A nanobody on the aromatic face of a bacterial cold-shock protein

The target was a bacterial cold-shock protein, one of a family well known for binding single-stranded nucleic acids. The face covered by the binder centred on aromatic side chains carried on strands: Trp8, Tyr15, Phe17 and Phe28. Around them lay charged and polar groups: Lys7, Asn10 and Glu54 on strands, and Glu24, Asp26, Lys57 and Gly58 in loops, with Pro56 close by. A binder here had to cover oily rings and also satisfy a charged rim.

Target sequence: MVVGKVKWFNESKGYGFIQQEENERDIFVHYSDIEGDGFRTLNEGDSVEFEPIEGPKGLQAKNVRKV

The binder was a nanobody, which meets its target mainly through three loops, CDR1 to CDR3. Numbering ran sequentially along each chain.

Starting binder sequence: QVQLVESGGGPVEAGGSLRLSCAASGRIDSNYFLAWFRQAPGKEREFLSVLLLKLRFTSIADSVKGRFTMSRDPAKITVYLQMNGLKPEDTAVYYCAAVDLNDVSDFLDPEEYKDWGQGTQVTVSS

A model of the two together, with the target as the first chain:
């Protein structure tokens, strides 16, 4: 698990991007990979933990949760 | 409207390299994905690569990973596709496409892209 900051997220489209402070790589996140109950969404500026995994859209965030 | 103009295509021998350029102009800003697709004769358009202008996000298709690299000019809205180790199966028309990130759910899907260039032909001989 690594930590990053949400740079953009669109609730109606169901995806966004996370930036790790180190290396400044932006990482795709889909709403279905956000852990938690209810409506799974993120806000710009949120700090999150996640597992970066290679997928069809490049590096993707899995098991995303707010910290 | 976004205008996209591809250049840099042409004939090349197998194992060779080409660099394609796509100059973007018109109603385009940092909220746009710019992507490369290709279409071989008799085939559907195939996603190759994409970048998002406002962030440091890029993605490249597994089929060309390691051979193709997408980049951009930091001073203007021009993106490039560097193609190395070209093979006859890379023969296709290569297209640049653009879409606002708020208007797309699947940026791998060519049908979601609103603006397209005319295409540039790449022909790889053996």
């Amino acid at each position: 698990m690594v930590v990053g900051k949400v740079k953009w997220f669109n609730e109606s489209k169901g995806y966004g991007f996370i930036q790790q402070e180190e290396n400044e790589r932006d990482i795709f996140v889909h709403y279905s990979d956000i852990e938690g109950d209810g409506f799974r969404t993120l806000n710009e500026g949120d700090s999150v933990e996640f597992e970066p995994i290679e997928g069809p859209k490049g590096l993707q965030a899995k098991n995303v949760r707010k910290v | 409207q976004v205008q996209l103009v591809e250049s840099g295509g042409g004939p090349v021998e197998a194992g060779g390299s080409l660099r394609l350029s796509c100059a973007a102009s018109g109603r385009i800003d940092s909220n746009y994905f710019l992507a490369w697709f290709r279409q071989a004769p008799g085939k559907e358009r195939e996603f190759l690569s994409v970048l998002l202008l406002k962030l440091r996000f890029t993605s490249i298709a597994d089929s060309v990973k390691g051979r193709f690299t997408m980049s951009r000019d930091p001073a203007k809205i021009t993106v490039y596709l560097q193609m190395n180790g070209l093979k006859p199966e890379d023969t296709a028309v290569y297209y640049c496409a653009a879409v606002d990130l708020n208007d797309v759910s699947d940026f791998l899907d060519p049908e979601e892209y609103k603006d397209w260039g005319q295409g540039t032909q790449v022909t790889v001989s053996s």

In the starting model, the binder's Phe33 (CDR1) and Leu52, Leu55 and Phe57 (CDR2) gathered over the target's Phe17. Arg56 (CDR2) paired with Glu24, and Lys65 in the framework with Glu54. In CDR3, Leu101 lay on Trp8, Phe107 covered Phe28 and Lys57, and Asp106 formed a salt bridge with Lys57. The structures were computed, and so was every verdict on binding below; nothing was measured at the bench. Each mutant was compared with the parent, the best design so far.

1. The Leu52Tyr mutant was predicted to show weaker binding than the parent, which was kept. Position 52 sits in CDR2, where the parent's leucine lay against the target's Phe17. The model gave no reliable placement for the tyrosine. Tyrosine is larger than leucine and carries a polar hydroxyl, so it may have been a poor fit for this particular spot.

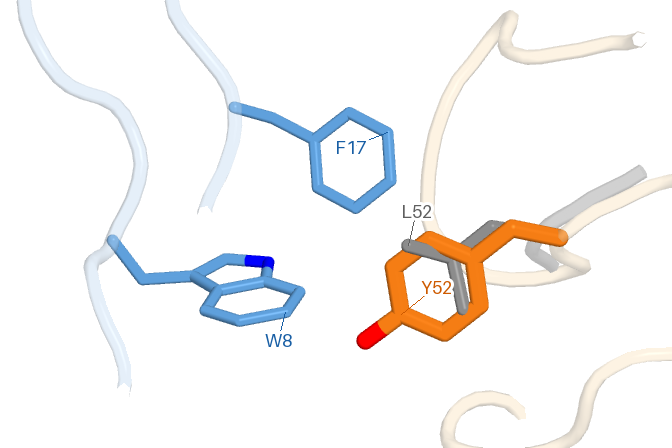
Close-up of Leu52Tyr, with the target's Trp8 and Phe17; the old side chain is gray, the new one orange and the target's residues blue. Dashes in these pictures mark polar contacts in a single prediction; the text follows the consensus of the predictions, so the two can differ.

2. With Leu101Pro in place, the target was predicted to be engaged about as well as by the parent, so the swap was not adopted. Leu101, in CDR3, packed against the target's Trp8 while its backbone hydrogen-bonded to Tyr15. Proline kept both contacts in the model. It is also apolar, which probably explains why so little changed.

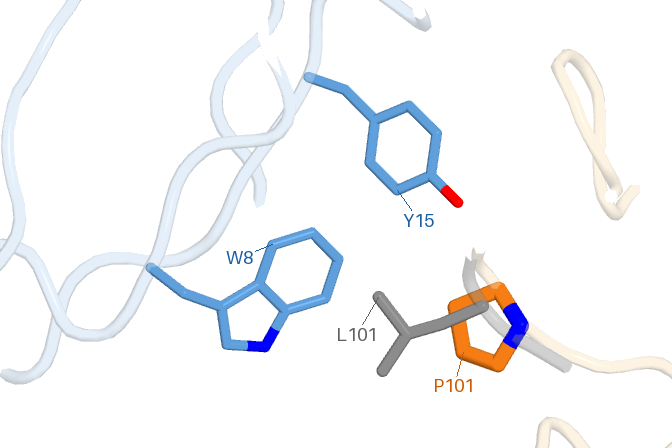
Close-up of Leu101Pro, with the target's Trp8 and Tyr15.

3. In the Phe33Leu mutant, the binder's hold on the target was predicted to be much the same, and the parent stayed. Phe33, in CDR1, had packed on the target's Phe17. The smaller leucine made no lasting contact of its own, but the binder's Leu101 now reached the target's Tyr15 and Phe17. That new packing may have made up for the loss.

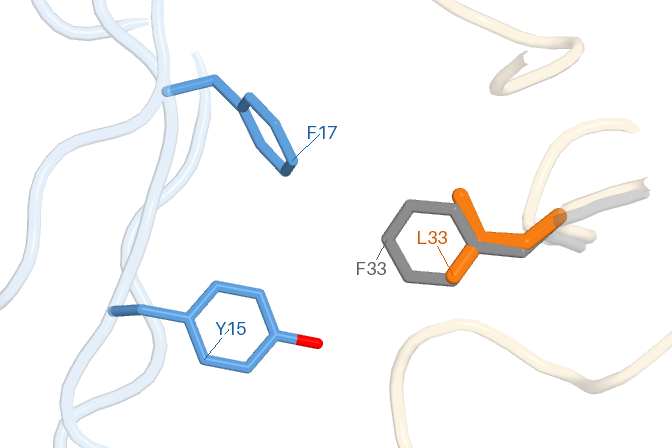
Close-up of Phe33Leu, with the target's Tyr15 and Phe17.

4. For Leu101Glu, Ser105Asp and Glu111Asp together, all in CDR3, binding to the target was predicted to be lower, and the parent was retained. Leu101 had covered the target's Trp8, Ser105 had only grazed Lys13 and Tyr15, and Glu111 had touched nothing. The new side chains could not be placed with confidence. A charged glutamate was probably a poor replacement for an oily leucine beside Trp8, though the trio cannot be separated.

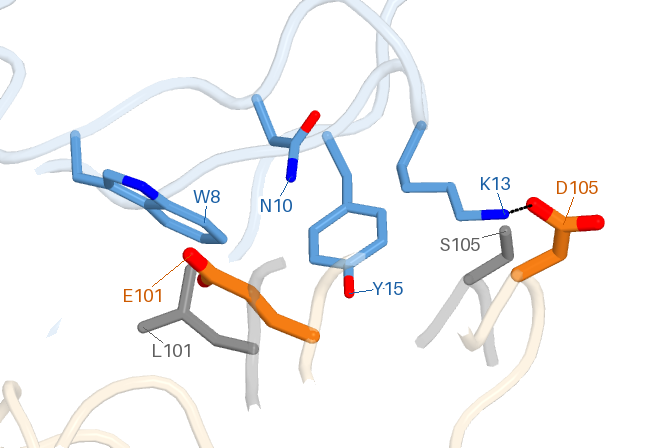
Close-up of Leu101Glu and Ser105Asp, with the target's Trp8, Asn10, Lys13 and Tyr15.

5. In the presence of Phe107Gln, binding to the target appeared diminished in the prediction, so the parent stood. Phe107, in CDR3, had packed on the target's Phe28 and Lys57. Where the glutamine would settle was unclear. It is polar and has no aromatic ring, so it was probably a weaker partner for Phe28.

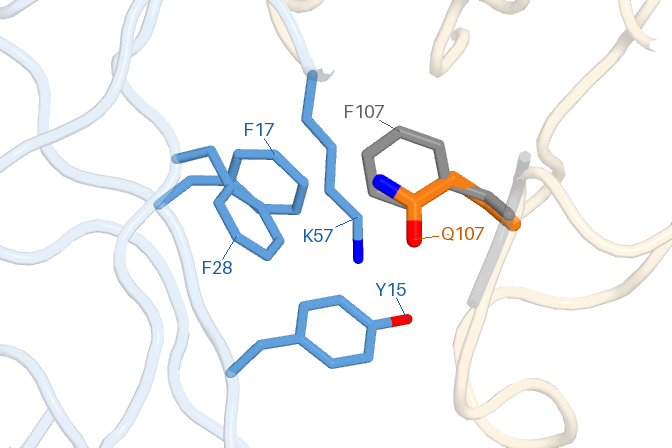
Close-up of Phe107Gln, with the target's Tyr15, Phe17, Phe28 and Lys57.

6. The mutant combining Leu55Arg, Leu101Phe and Ser105Tyr was predicted to show far weaker binding than the parent, which was kept. Leu55, in CDR2, had touched the target's Lys7, Phe17 and Asp26; in CDR3, Leu101 had covered Trp8 and Ser105 had made only marginal contact. None of the three new side chains had a trustworthy position. Arginine may have brought unwelcome positive charge near Lys7, but the drop belongs to the set as a whole.

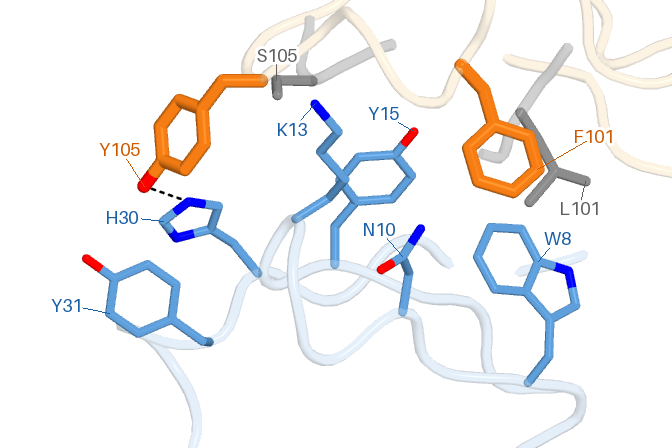
Close-up of Leu101Phe and Ser105Tyr, with the target's Trp8, Asn10, Lys13, Tyr15, His30 and Tyr31.

7. With Leu55Ala, Phe57Leu and Asp103Ser in place, the target was predicted to be engaged worse than by the parent, which stayed. In CDR2, Leu55 and Phe57 had both packed on the target's Phe17, with Leu55 also reaching Lys7 and Asp26. Asp103, in CDR3, had brushed Lys13. The new contacts could not be read reliably. Two smaller side chains probably covered Phe17 less fully, although no single swap can be blamed.

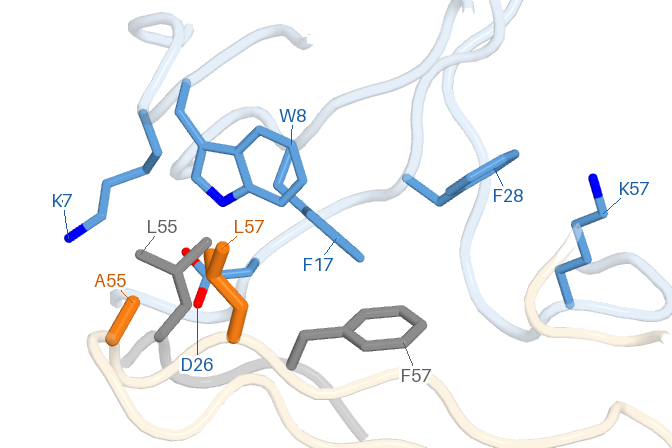
Close-up of Leu55Ala and Phe57Leu, with the target's Lys7, Trp8, Phe17, Asp26, Phe28 and Lys57.

8. In the Ser105Phe mutant, the binder's hold on the target was predicted to be stronger, and this design became the parent. Serine at 105, in CDR3, had made only glancing contact with the target's Lys13 and Tyr15. Phenylalanine packed properly on Lys13. Its larger, apolar side chain could probably cover the long carbon chain of that lysine, which serine was too small to do.

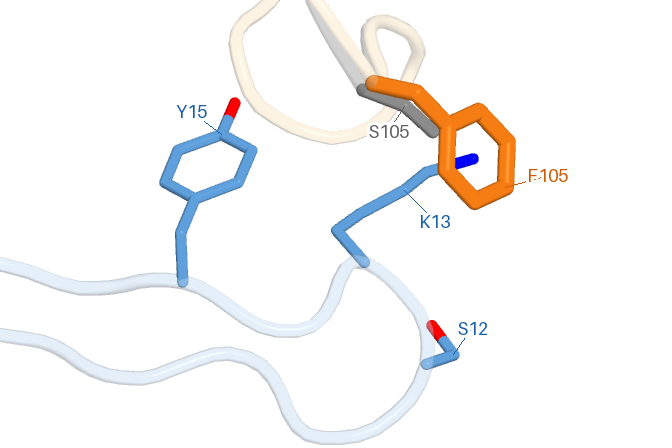
Close-up of Ser105Phe, with the target's Ser12, Lys13 and Tyr15.

9. For Phe57Tyr, binding to the target was predicted to be much higher, and the swap was carried forward. In CDR2, the parent's Phe57 had packed on the target's Phe17 and Asp26. Tyrosine kept Phe17, gave up Asp26, and added packing on Lys57 with a side-chain hydrogen bond to that residue's backbone. The binder's Phe107 also came to rest on Phe17. The likely gain was a ring that still covered Phe17 while its hydroxyl met a polar partner.

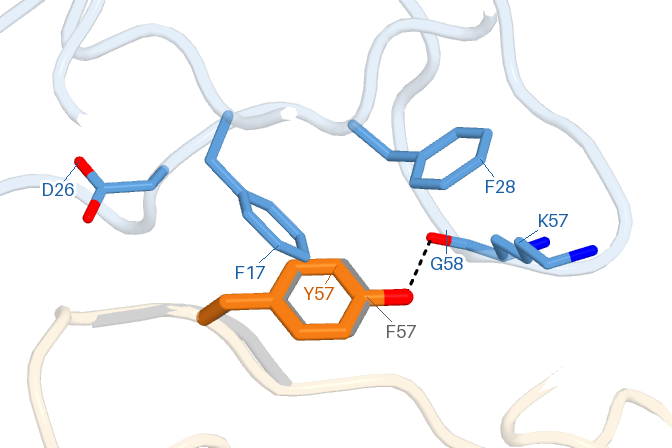
Close-up of Phe57Tyr, with the target's Phe17, Asp26, Phe28, Lys57 and Gly58.

10. In the presence of Leu101Thr, binding to the target appeared diminished in the prediction, and the parent remained. Threonine still packed on the target's Trp8 and kept the backbone hydrogen bond to Tyr15. The binder's Leu52 and Lys54 moved onto Trp8, but Arg56 lost hydrogen bonds to Glu22 and Asp26, and Thr58 lost one to Arg25. Threonine is less oily than leucine, which may have loosened the fit over Trp8 and disturbed CDR2.

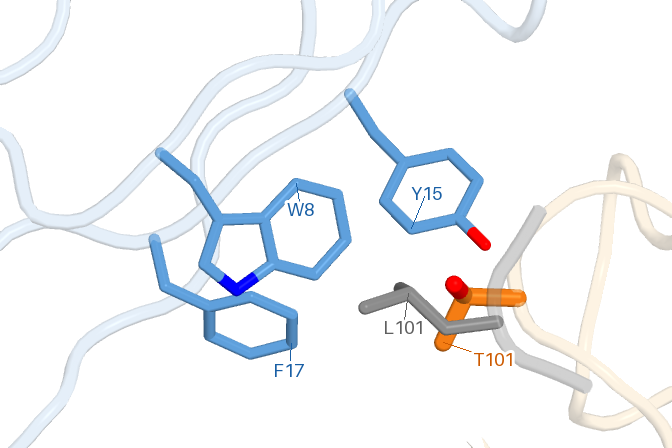
Close-up of Leu101Thr, with the target's Trp8, Tyr15 and Phe17.

11. The mutant carrying Arg56Lys, Thr58Trp and Ser59Ala, all in CDR2, was predicted to show stronger binding than the parent, and it took over that role. Lys56 kept the backbone hydrogen bonds to the target's Asp26 and packed on Glu24, in place of arginine's contacts with Glu22 and Asn23. Trp58 still packed on Arg25, now with a backbone hydrogen bond to it. Ala59 kept its packing on Lys57 but lost the hydrogen bond to Gly58. Tryptophan's broad ring may have suited Arg25, but the gain belongs to the trio.

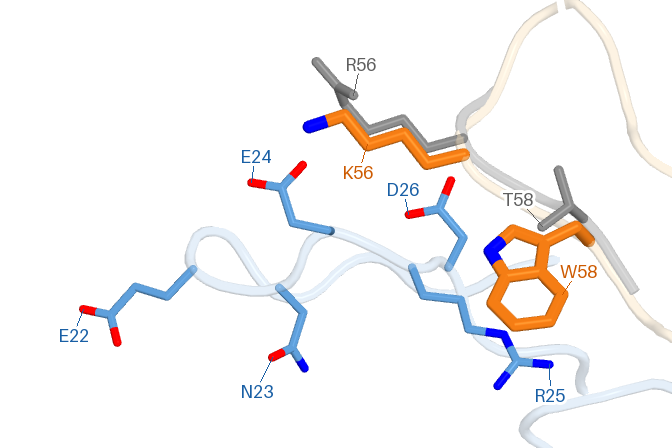
Close-up of Arg56Lys and Thr58Trp, with the target's Glu22, Asn23, Glu24, Arg25 and Asp26.

12. With Tyr57Lys, Asp106Lys and Phe107Met in place, the target was predicted to be engaged far worse than by the parent, which was kept. Tyr57, in CDR2, had held the target's Phe17 and Lys57. In CDR3, Asp106 had formed a salt bridge with Lys57, and Phe107 had covered Tyr15, Phe17, Phe28 and Lys57. The mutant's own contacts could not be resolved. Two new lysines near Lys57 probably meant repulsion, but the three effects remain entangled.

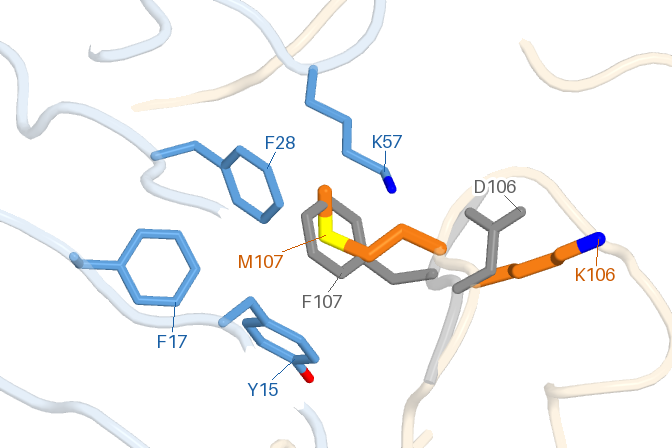
Close-up of Asp106Lys and Phe107Met, the variant laid onto the earlier design's pose, with the target's Tyr15, Phe17, Phe28 and Lys57.

13. In the Glu111Arg mutant, the binder's hold on the target was predicted to be practically unchanged, so the swap was set aside. Position 111 lies in CDR3 but made no lasting contact with the target, either as glutamate or as arginine. Even a reversal of charge probably mattered little because the side chain stood away from the interface.

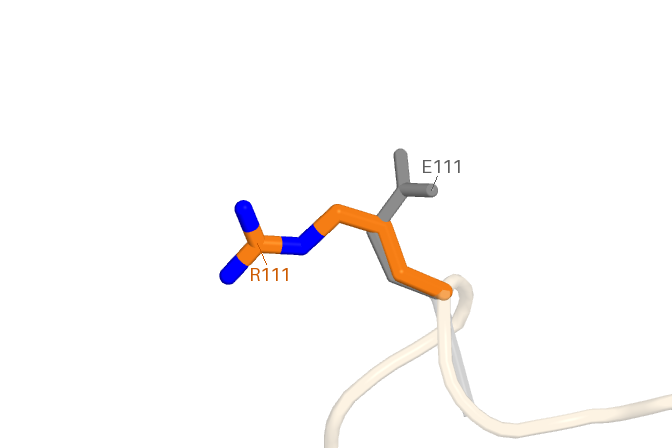
Close-up of Glu111Arg; no target residue is close enough to be drawn.

14. For Leu101Ile, Asn102Tyr and Tyr113Phe together, all in CDR3, binding to the target was predicted to hold about steady, and the parent stayed. Ile101 packed on the target's Trp8 and Tyr15 and kept the backbone hydrogen bond to Tyr15. Tyr102 gave up the hydrogen bond to Asn10 but gained one to Trp8, packed on that ring, and made a backbone hydrogen bond to Lys13. Position 113 touched nothing before or after. Gains and losses may simply have balanced.

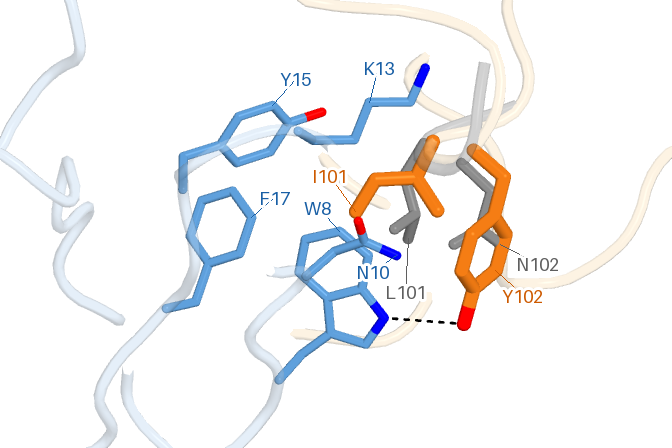
Close-up of Leu101Ile and Asn102Tyr, with the target's Trp8, Asn10, Lys13, Tyr15 and Phe17.

15. In the presence of Asp29Asn, binding to the target appeared more or less unaffected in the prediction, and the parent was retained. Although residue 29 belongs to CDR1, neither the aspartate nor the asparagine made a lasting contact with the target. Removing a charge there probably had little to act on.

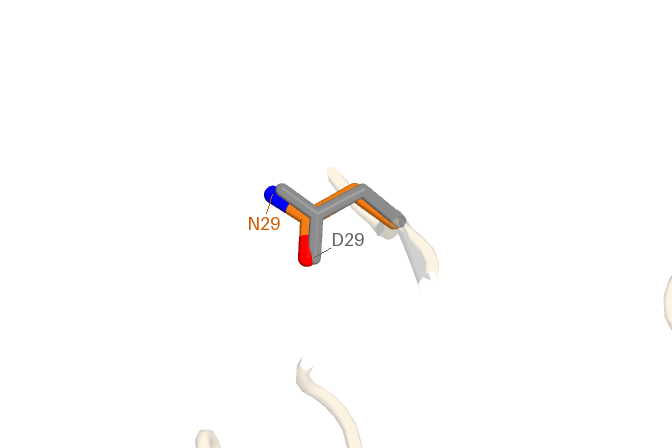
Close-up of Asp29Asn; no target residue is close enough to be drawn.

16. The Asp106Trp mutant was predicted to show far weaker binding than the parent, which was kept. In CDR3, Asp106 had formed a salt bridge with the target's Lys57. Tryptophan packed on Tyr15, Phe28 and Lys57 instead, but the loop shifted: the backbones of Leu101 and Val104 now hydrogen-bonded to Lys13 rather than Tyr15, and Asn102 lost its bond to Asn10. The added packing probably did not repay the lost charge pair and the disturbed loop.

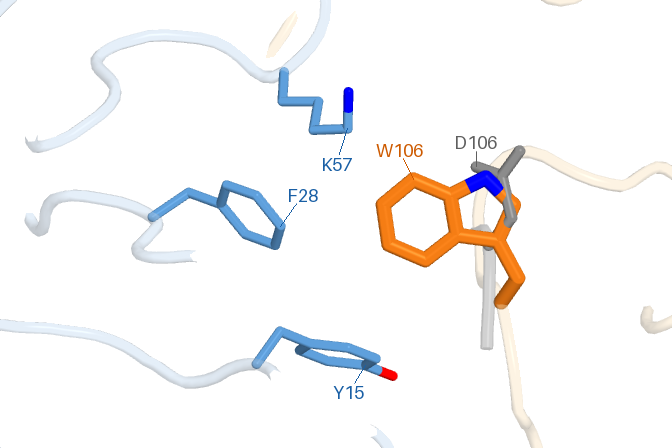
Close-up of Asp106Trp, with the target's Tyr15, Phe28 and Lys57.

17. With Tyr57Ser, Asn102Thr and Phe105Trp in place, the target was predicted to be engaged far worse than by the parent, which stayed. Tyr57 (CDR2) had packed on the target's Phe17 and Lys57 and hydrogen-bonded to the latter's backbone. In CDR3, Asn102 had hydrogen-bonded to Asn10, and Phe105 had packed on Lys13. The replacements had no dependable placement. Serine has no ring to cover Phe17, a probable cost, though the share of each swap is unknown.

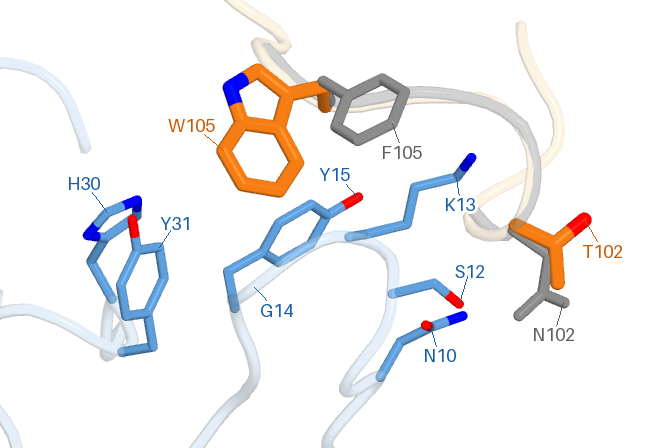
Close-up of Asn102Thr and Phe105Trp, the variant laid onto the earlier design's pose, with the target's Asn10, Ser12, Lys13, Gly14, Tyr15, His30 and Tyr31.

18. In the Phe105Met mutant, the binder's hold on the target was predicted to be about the same, and the swap was not taken up. The parent's Phe105, in CDR3, had packed on the target's Lys13. Methionine touched Lys13 and Tyr15 only lightly. Since methionine is also sizeable and apolar, an aromatic ring may not be essential at this position.

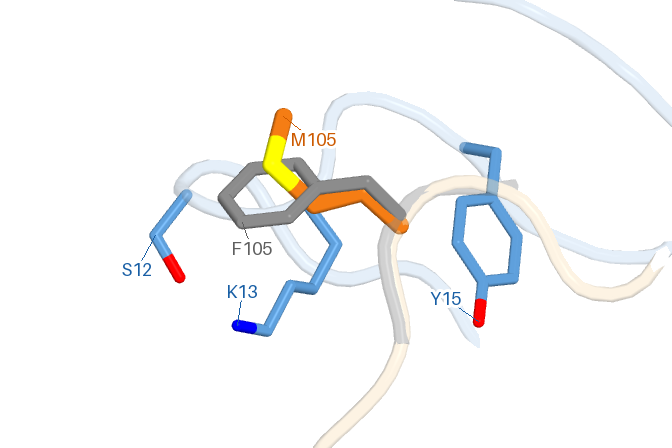
Close-up of Phe105Met, with the target's Ser12, Lys13 and Tyr15.

19. For Phe33Tyr, binding to the target was predicted to be much lower, and the parent was kept. In CDR1, tyrosine still packed on the target's Phe17 and even gained a hydrogen bond to Tyr15. Elsewhere, however, the binder's Lys56 lost its packing on Glu24, and Phe107 lost Tyr15 and Phe17. The added hydroxyl may have disturbed neighbouring packing that was worth more than the new bond.

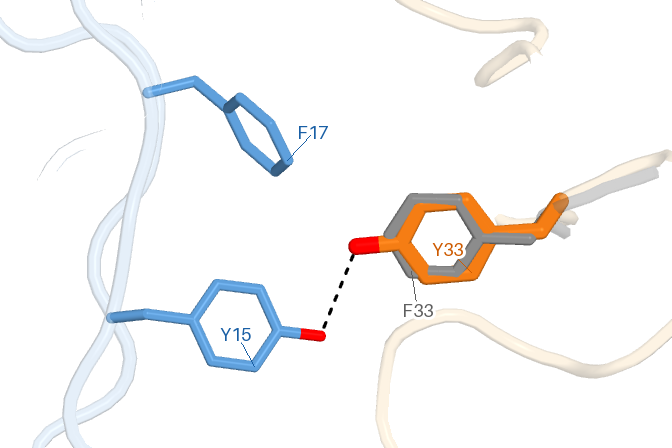
Close-up of Phe33Tyr, with the target's Tyr15 and Phe17.

The best design overall was therefore the parent established by the eleventh mutant. It combined Ser105Phe, Phe57Tyr, Arg56Lys, Thr58Trp and Ser59Ala, and was predicted to bind far more strongly than the starting nanobody.

Final binder sequence: QVQLVESGGGPVEAGGSLRLSCAASGRIDSNYFLAWFRQAPGKEREFLSVLLLKLKYWAIADSVKGRFTMSRDPAKITVYLQMNGLKPEDTAVYYCAAVDLNDVFDFLDPEEYKDWGQGTQVTVSS

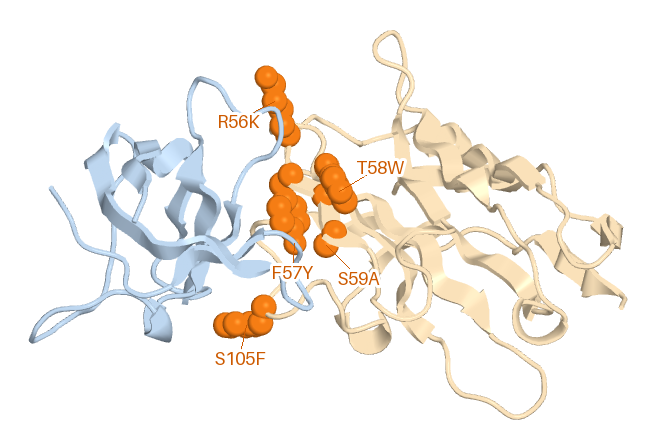
The whole final complex, target pale blue and binder pale orange, with the side chains that differ from the start as orange spheres.

What did this target want from a binder? Above all, the predictions favored well-fitted cover for its aromatic face. At position 57 they favored tyrosine, which packed on Phe17 and also hydrogen-bonded to the backbone of Lys57; leucine, lysine and serine appeared there only in combinations that were predicted to do worse. Position 107 favored phenylalanine, since glutamine alone was costly. Position 52 favored leucine over tyrosine. Position 33 tolerated leucine in the starting design, yet tyrosine was a large setback in the later one.

Over Trp8, position 101 favored a compact apolar side chain. Leucine and proline served about equally, isoleucine was acceptable within a combination, and threonine was worse. Position 105 favored a sizeable apolar side chain against Lys13, either phenylalanine or methionine.

At the charged rim, the predictions favored keeping aspartate at 106 opposite Lys57, as even a large aromatic replacement there was very costly. Lysine at 56, tryptophan at 58 and alanine at 59 were favored as a set, with their separate worth unknown. Positions 29 and 111 made no lasting contact, and the single swaps there changed little.

The things to avoid were polar replacements for the oily side chains at 101 and 107, the loss of the negative charge facing Lys57, and the assumption that one more contact always helps. Tryptophan at 106 and tyrosine at 33 both gained contacts of their own, yet both were predicted to bind far worse as contacts elsewhere gave way.